# A nanobody against a TonB C-terminal domain

The surface this nanobody covers has three parts: a loop near the target's N-terminus, a short stretch of helix, and a strand running toward the C-terminus. The target is a TonB C-terminal domain-containing protein from Albitalea terrae.

Target sequence: MPTPDWALDADMLVRNGVRSLRVEVLVSDKGRAEKCTVQAMEPPRPVLHQAIARQVCATRLTPAMRQGVAVASVRHVEILLTQE

Starting nanobody: QVQLQESGGGLVQPGGSLRLSCAASGSISRFYKLGWYRQAPGKQRELVAAINNSGKTDYADSVKGRFTISRDNAKNTVYLQMNSLKPEDTAVYYCTAWSNEHLRLYWGQGTQVTVSS

Backbone model:
């Protein structure tokens, strides 16, 4: 399976001091990201939520498979930007 | 776990050149995007240059035409050639690698570049 080429702009997150975030992605049976919701962001930056959701949902994904059939799914995406 | 180690920083006069290197502990072909950030005292970190898997590059406006990013996948090394250096280029420079598999931005420890007469 190819790894998604996420459309998320890491530079925008770094410039805004974001250390980590989690996004919930609703993925259709055709691999379309239909709804993306920022679930957590450290530190909180609510003003960024819509821009992040739009970027993540611009990504084309591979649909989940059940018994060889493509199905809709929910993905939980954790993104880490911090120096350790 | 990926470790990034920068080298090549130092003191240089205005108009001079430096070449930064970044050695990775694992294959850099696994990273979608490799890059250099810099941070001057009292300023935010800024992206200086990036290079993706296809070789496409991106540069901050302030360094275009003076800096060149390149990669050597066989040596697991990323380079930043810095020409025509100016005092405003003085900063700590960080090598970075973005992993699509881990959705994580890996950072080196940083190397100081000082441009002063």
């Amino acid at each position: 399976m190819p790894t998604p080429d996420w459309a998320l702009d890491a530079d925008m997150l770094v410039r805004n001091g974001v250390r980590s975030l989690r996004v919930e992605v609703l993925v259709s049976d055709k691999g379309r990201a239909e709804k993306c919701t920022v679930q957590a962001m450290e530190p909180p930056r609510p003003v960024l939520h819509q821009a992040i959701a739009r970027q993540v949902c611009a990504t084309r994904l591979t649909p989940a498979m059940r018994q060889g059939v493509a199905v809709a799914s929910v993905r939980h995406v954790e993104i880490l930007l911090t120096q350790e | 776990q990926v470790q990034l180690q920068e080298s090549g920083g130092g003191l240089v006069q205005p108009g001079g050149s430096l070449r930064l290197s970044c050695a990775a502990s694992g294959s850099i072909s696994r990273f979608y995007k490799l890059g250099w950030y810099r941070q001057a005292p009292g300023k935010q970190r800024e992206l200086v240059a990036a290079i993706n898997n296809s070789g496409k590059t991106d540069y901050a406006d302030s360094v275009k035409g003076r800096f060149t990013i390149s990669r050597d996948n066989a040596k697991n090394t990323v380079y930043l050639q810095m020409n025509s250096l100016k005092p405003e280029d003085t900063a700590v420079y960080y090598c970075t690698a973005w992993s699509n598999e881990h959705l994580r931005l890996y950072w080196g420890q940083g190397t100081q570049v000082t441009v002063s007469s």

Residues are numbered sequentially along each chain, without an antibody numbering scheme. Every structure and every effect on binding here is computed, not measured. Each round mutates the baseline, the best nanobody so far.

## Round 1: E101Q and L105N

Q: In CDR3, E101 grazes target T3, while L105 packs against target L81 and makes a backbone hydrogen bond with target L80. What if both become amides?

A: The pair is predicted to impair binding severely, and no reliable pose emerges. Lost hydrophobic packing at 105 is a plausible cause, though neither mutation is isolated.

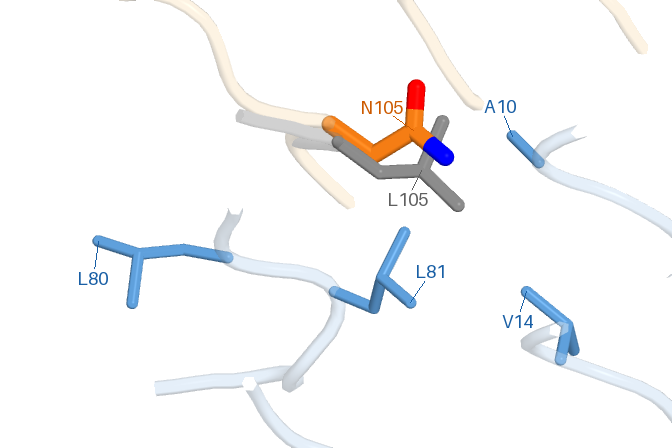
L105N laid onto the earlier pose near target V14, L80 and L81, with the old side chain gray, the new one orange and target residues blue. These views use one predicted model apiece and draw its polar contacts as dashes; a bond that most other predictions lack is treated as absent in the text.

## Round 2: L105G

Q: Glycine can still make backbone hydrogen bonds. Does the binder need L105's side chain against target L81?

A: Apparently so: removing it is predicted to impair binding greatly, leaving the pose uncertain. Glycine probably sacrifices packing and loosens the backbone that pairs with the target strand.

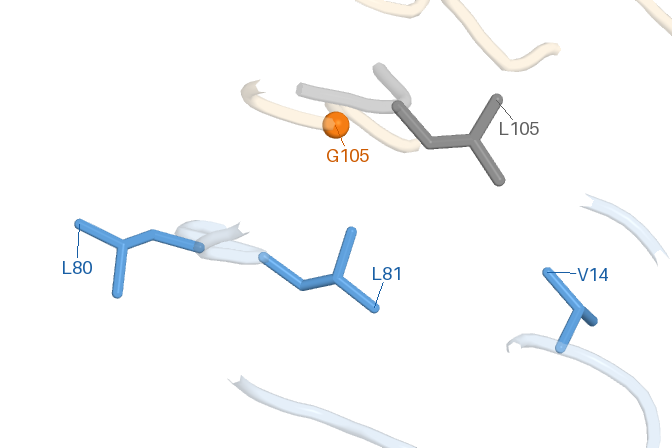
L105G beside target V14, L80 and L81.

## Round 3: N100M and L105Y

Q: CDR3's N100 hydrogen-bonds to the backbone of target P4, and L105 rests on target L81. How do methionine and tyrosine fare?

A: Together they are predicted to impair binding sharply. Without a trustworthy pose, contacts cannot tell us which is responsible.

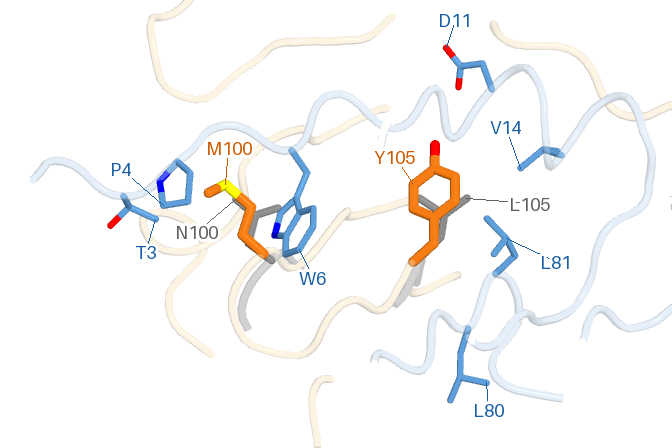
N100M and L105Y near target P4, W6, D11 and L81.

## Round 4: Y32R and N100V

Q: CDR1's Y32 packs against and hydrogen-bonds to target D5, while N100 bonds to target P4's backbone. What do arginine and valine bring?

A: Predicted binding is about unchanged, and the baseline stays. R32 forms a salt bridge with target D5 and a hydrogen bond to target W6's backbone, and binder W98 gains one to target L8's backbone. V100 only brushes the target loop, so gains and losses may cancel.

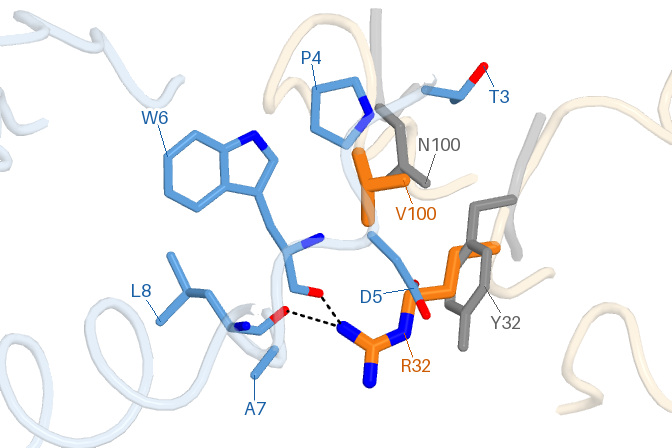
Y32R and N100V near target P4, D5, W6 and L8.

## Round 5: S54G and L105Y

Q: CDR2's S54 has no lasting target contact, while L105 meets target L80 and L81. What happens with glycine at 54 and tyrosine at 105?

A: This pair is predicted to improve binding and becomes the baseline. Y105 keeps leucine's contacts, reaches A10, D11 and V14 on the target helix, and hydrogen-bonds to D11. Binder K33 gains a salt bridge with target D11 and binder W98 packs against target L8, although Y32's packing on target D5 is lost.

G54 makes no steady contact, so tyrosine bridging helix and strand is the likelier explanation, though unproven. That casts suspicion on N100M in round 3.

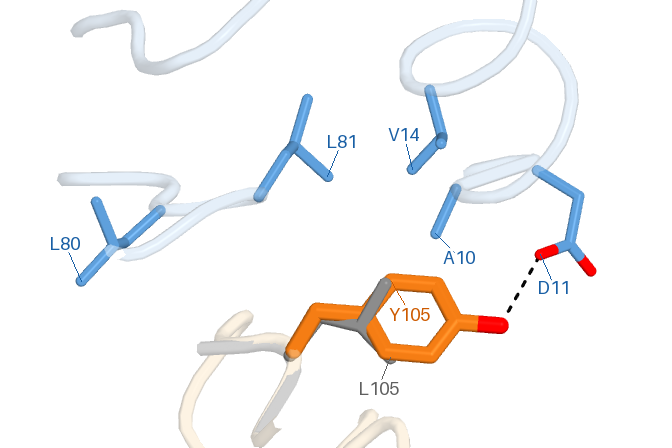
L105Y with target A10, D11, V14, L80 and L81.

## Round 6: E101D and Y106L

Q: In CDR3, E101 now packs against target T3, and Y106 has no stable target contact. What if both shrink?

A: The mutations are predicted to impair binding. D101 still touches target T3, L106 stays uninvolved, and binder N100 even adds packing on target D5. The contacts do not explain the decline.

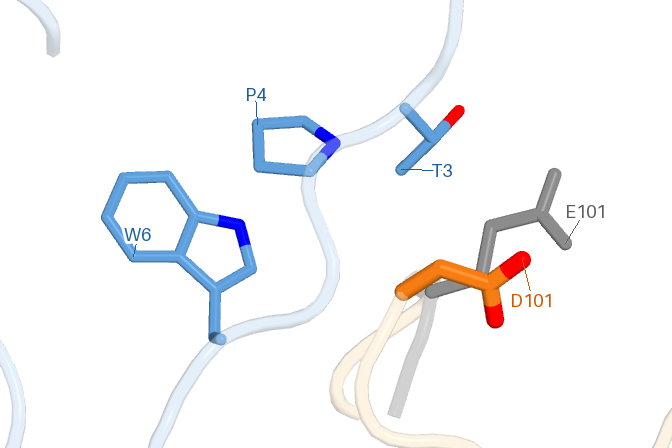
E101D near target T3, P4 and W6.

## Round 7: W98G and R104F

Q: CDR3's W98 lies against target L8, A10 and L81, and R104 against target L80. Can glycine and phenylalanine stand in?

A: This combination is predicted to impair binding heavily, with no dependable pose. Losing tryptophan's broad ring could leave a cavity, but R104F may also contribute.

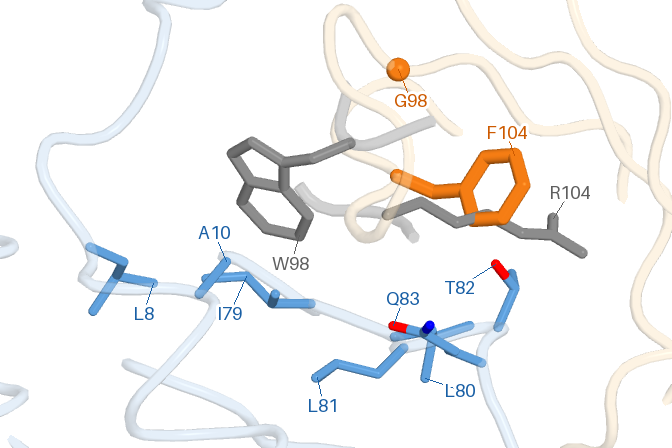
W98G and R104F near target L8, A10, L80 and L81.

## Round 8: L103F

Q: CDR3's L103 nestles against target W6, V77 and I79, and bonds backbone to backbone with target L80. What does a larger hydrophobic residue do?

A: It is predicted to impair binding substantially. The pose shifts, and F103 retains only target V77 and the backbone bond. Binder W98 loses target L81 and N100 loses a hydrogen bond to target D5, while W107 gains packing on target Q83. The ring seems too bulky here.

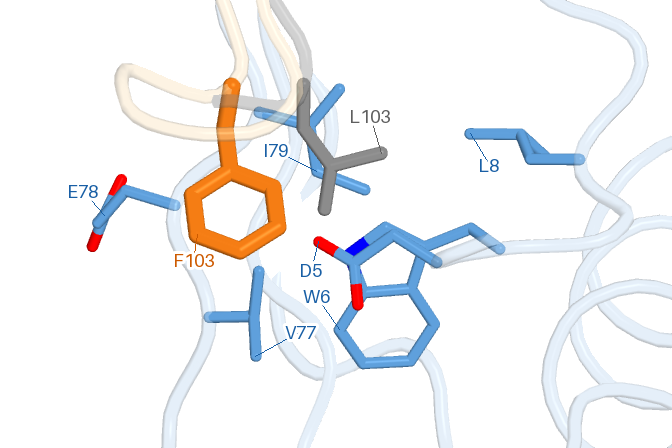
L103F near target W6, V77 and I79.

## Round 9: E101K and Y105G

Q: Binder E101 touches target T3, and Y105 spans the target's helix and strand. What follows from reversing the charge at 101 and placing glycine at 105?

A: The pair is predicted to impair binding drastically, and no convincing pose remains. Round 2 suggests glycine could suffice for this, leaving lysine's effect unknown.

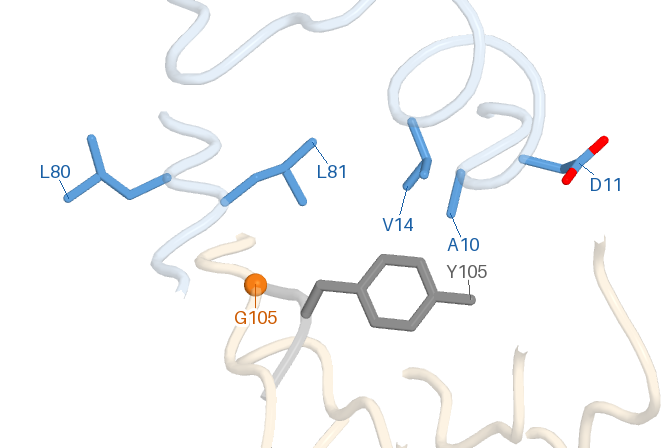
Y105G near target A10, D11, V14 and L81.

## Round 10: F31Y and L103H

Q: CDR1's F31 has no persistent target contact, while L103 packs against target W6, V77 and I79. How do more polar replacements fare?

A: They are predicted to impair binding. Y31 makes no steady contact, and H103 keeps leucine's contacts while adding a hydrogen bond to target W6. However, binder W98 loses target L8. Perhaps a ring at 103 again disturbs nearby packing, though F31Y cannot be excluded.

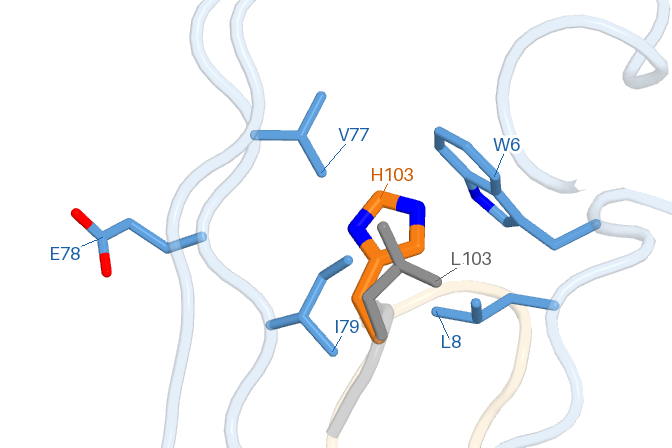
L103H near target W6, L8, V77 and I79.

## Round 11: K56S and L103T

Q: CDR2's K56 has no consistent target contact, and L103 sits against target W6, V77 and I79. What about small hydroxyl-bearing residues at both?

A: These are predicted to improve binding, and both join the baseline. T103 preserves leucine's contacts and adds a hydrogen bond to target E78's backbone. Threonine branches at its first carbon, which suits strands, and its hydroxyl can satisfy an exposed strand edge. It is the likelier contributor, since S56 stays out of contact, but it is not tested alone.

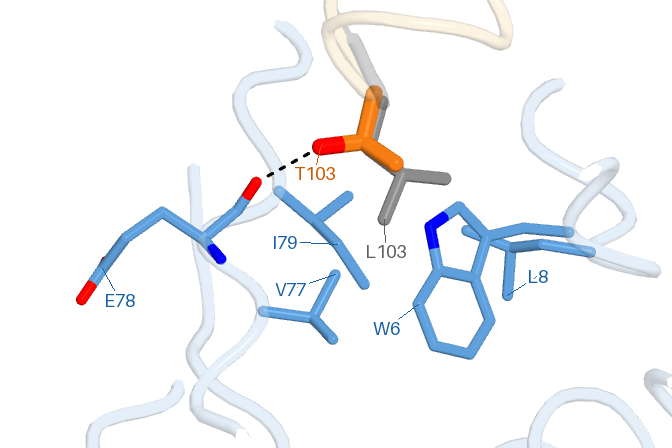
L103T with target W6, V77, E78 and I79.

## Round 12: T103I and Y105D

Q: Binder T103 hydrogen-bonds to target E78's backbone, and Y105 to target D11, both amid hydrophobic packing. Can isoleucine and aspartate take over?

A: They are predicted to impair binding severely, with no credible pose. Isoleucine lacks the hydroxyl, and aspartate would put a negative charge near target D11. Either could matter.

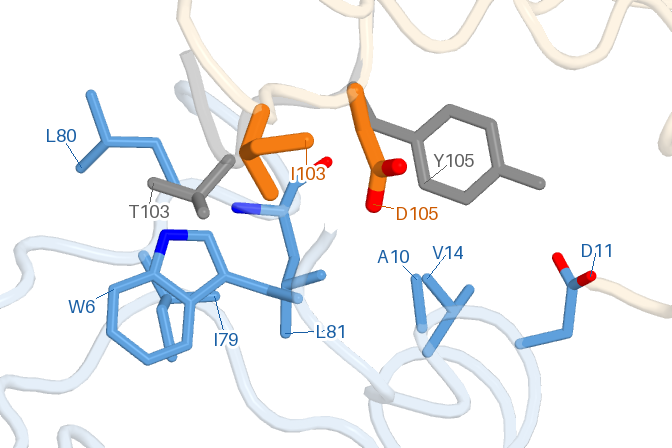
T103I and Y105D laid onto the earlier pose near target W6, D11, I79 and L81.

## Round 13: K33H

Q: CDR1's K33 forms a salt bridge with target D11. Can histidine fill that role?

A: This single mutation is predicted to impair binding greatly, and the pose becomes unreliable. Shorter and mostly uncharged at neutral pH, histidine probably cannot sustain the bridge.

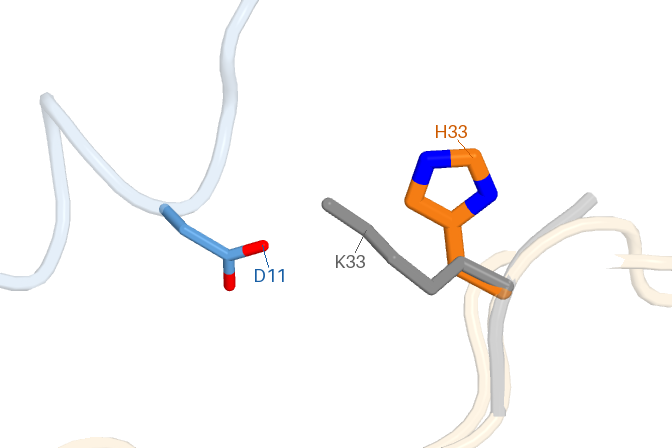
K33H laid onto the earlier pose beside target D11.

## Round 14: W98P

Q: Binder W98 covers target L8 and A10. How does proline's ring compare?

A: Proline is predicted to impair binding sharply, yielding no clear pose. It offers far less surface and lacks a backbone NH, so both packing and CDR3's shape may suffer.

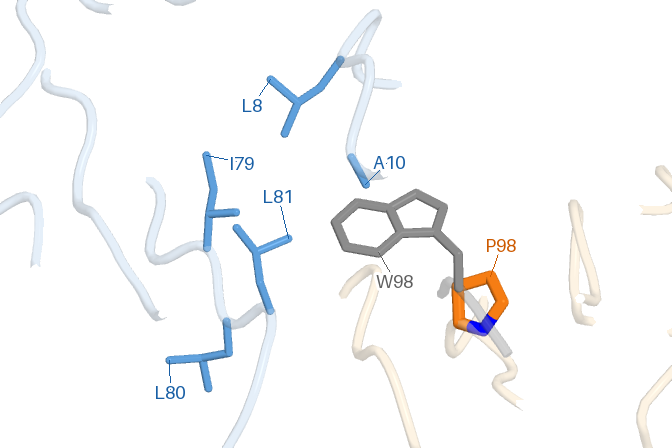
W98P laid onto the earlier pose near target L8 and A10.

## Round 15: Y32K

Q: Binder Y32 now only skims target D5. What does lysine do here?

A: It is predicted to improve binding and enters the baseline. K32 forms a salt bridge with target D5 and a hydrogen bond to target W6's backbone, which binder N100 now bonds to as well. A positive charge appears to suit this acidic spot. Arginine makes the same contacts in round 4, where N100V may mask a benefit.

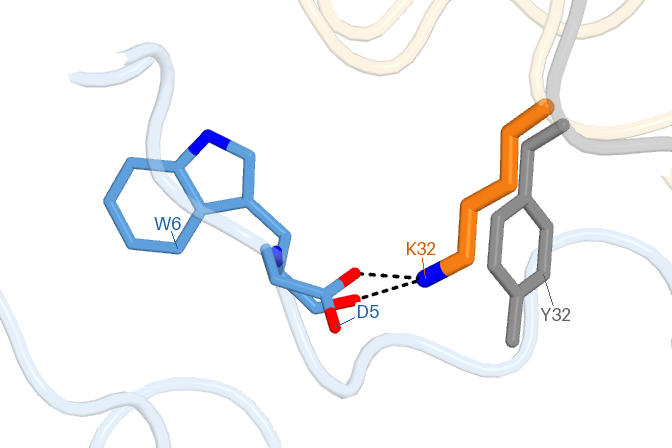
Y32K with target D5 and W6.

## Round 16: W98F and T103F

Q: Binder W98 packs against target L8 and A10, while T103 fits against target W6 and the strand. What if both become phenylalanine?

A: The pair is predicted to impair binding heavily, with no settled pose. Round 8 makes crowding at 103 plausible, so W98F cannot be judged separately.

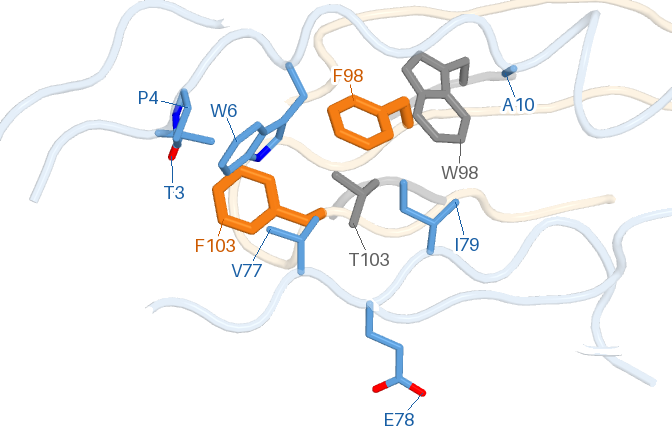
W98F and T103F near target W6, A10, V77 and I79.

## What the target wants

The best design is the baseline from round 15, carrying Y32K, S54G, K56S, L103T and L105Y. It is predicted to bind far better than the start, with a confidently modelled interface.

Final nanobody: QVQLQESGGGLVQPGGSLRLSCAASGSISRFKKLGWYRQAPGKQRELVAAINNGGSTDYADSVKGRFTISRDNAKNTVYLQMNSLKPEDTAVYYCTAWSNEHTRYYWGQGTQVTVSS

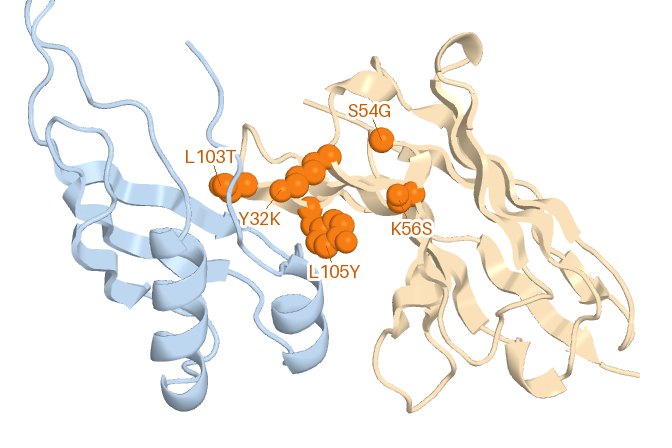
The final complex, with the target pale blue, the binder pale orange and side chains that differ from the start as orange spheres.

The predictions favor a CDR3 that pairs with the target strand, with binder positions 103 and 105 both bonding to target L80's backbone. At 103 they favor compact threonine, which packs and hydrogen-bonds. At 105 they favor tyrosine, reaching from the strand to the helix. Binder W98 covers target L8 and A10, and N100 bonds to the backbone of the target loop.

Around this core, the predictions favor lysines at binder positions 32 and 33, facing target D5 and D11. Framework residues Y37, L47 and W107, never mutated here, complete the contacts with the target's helix and C-terminal tail.

They disfavor rings at 103, glycine at 105, proline at 98 and histidine at 33. Small polar residues at 105, methionine at 100, and glycine or phenylalanine at 98 also look risky, though the evidence comes only from paired mutations.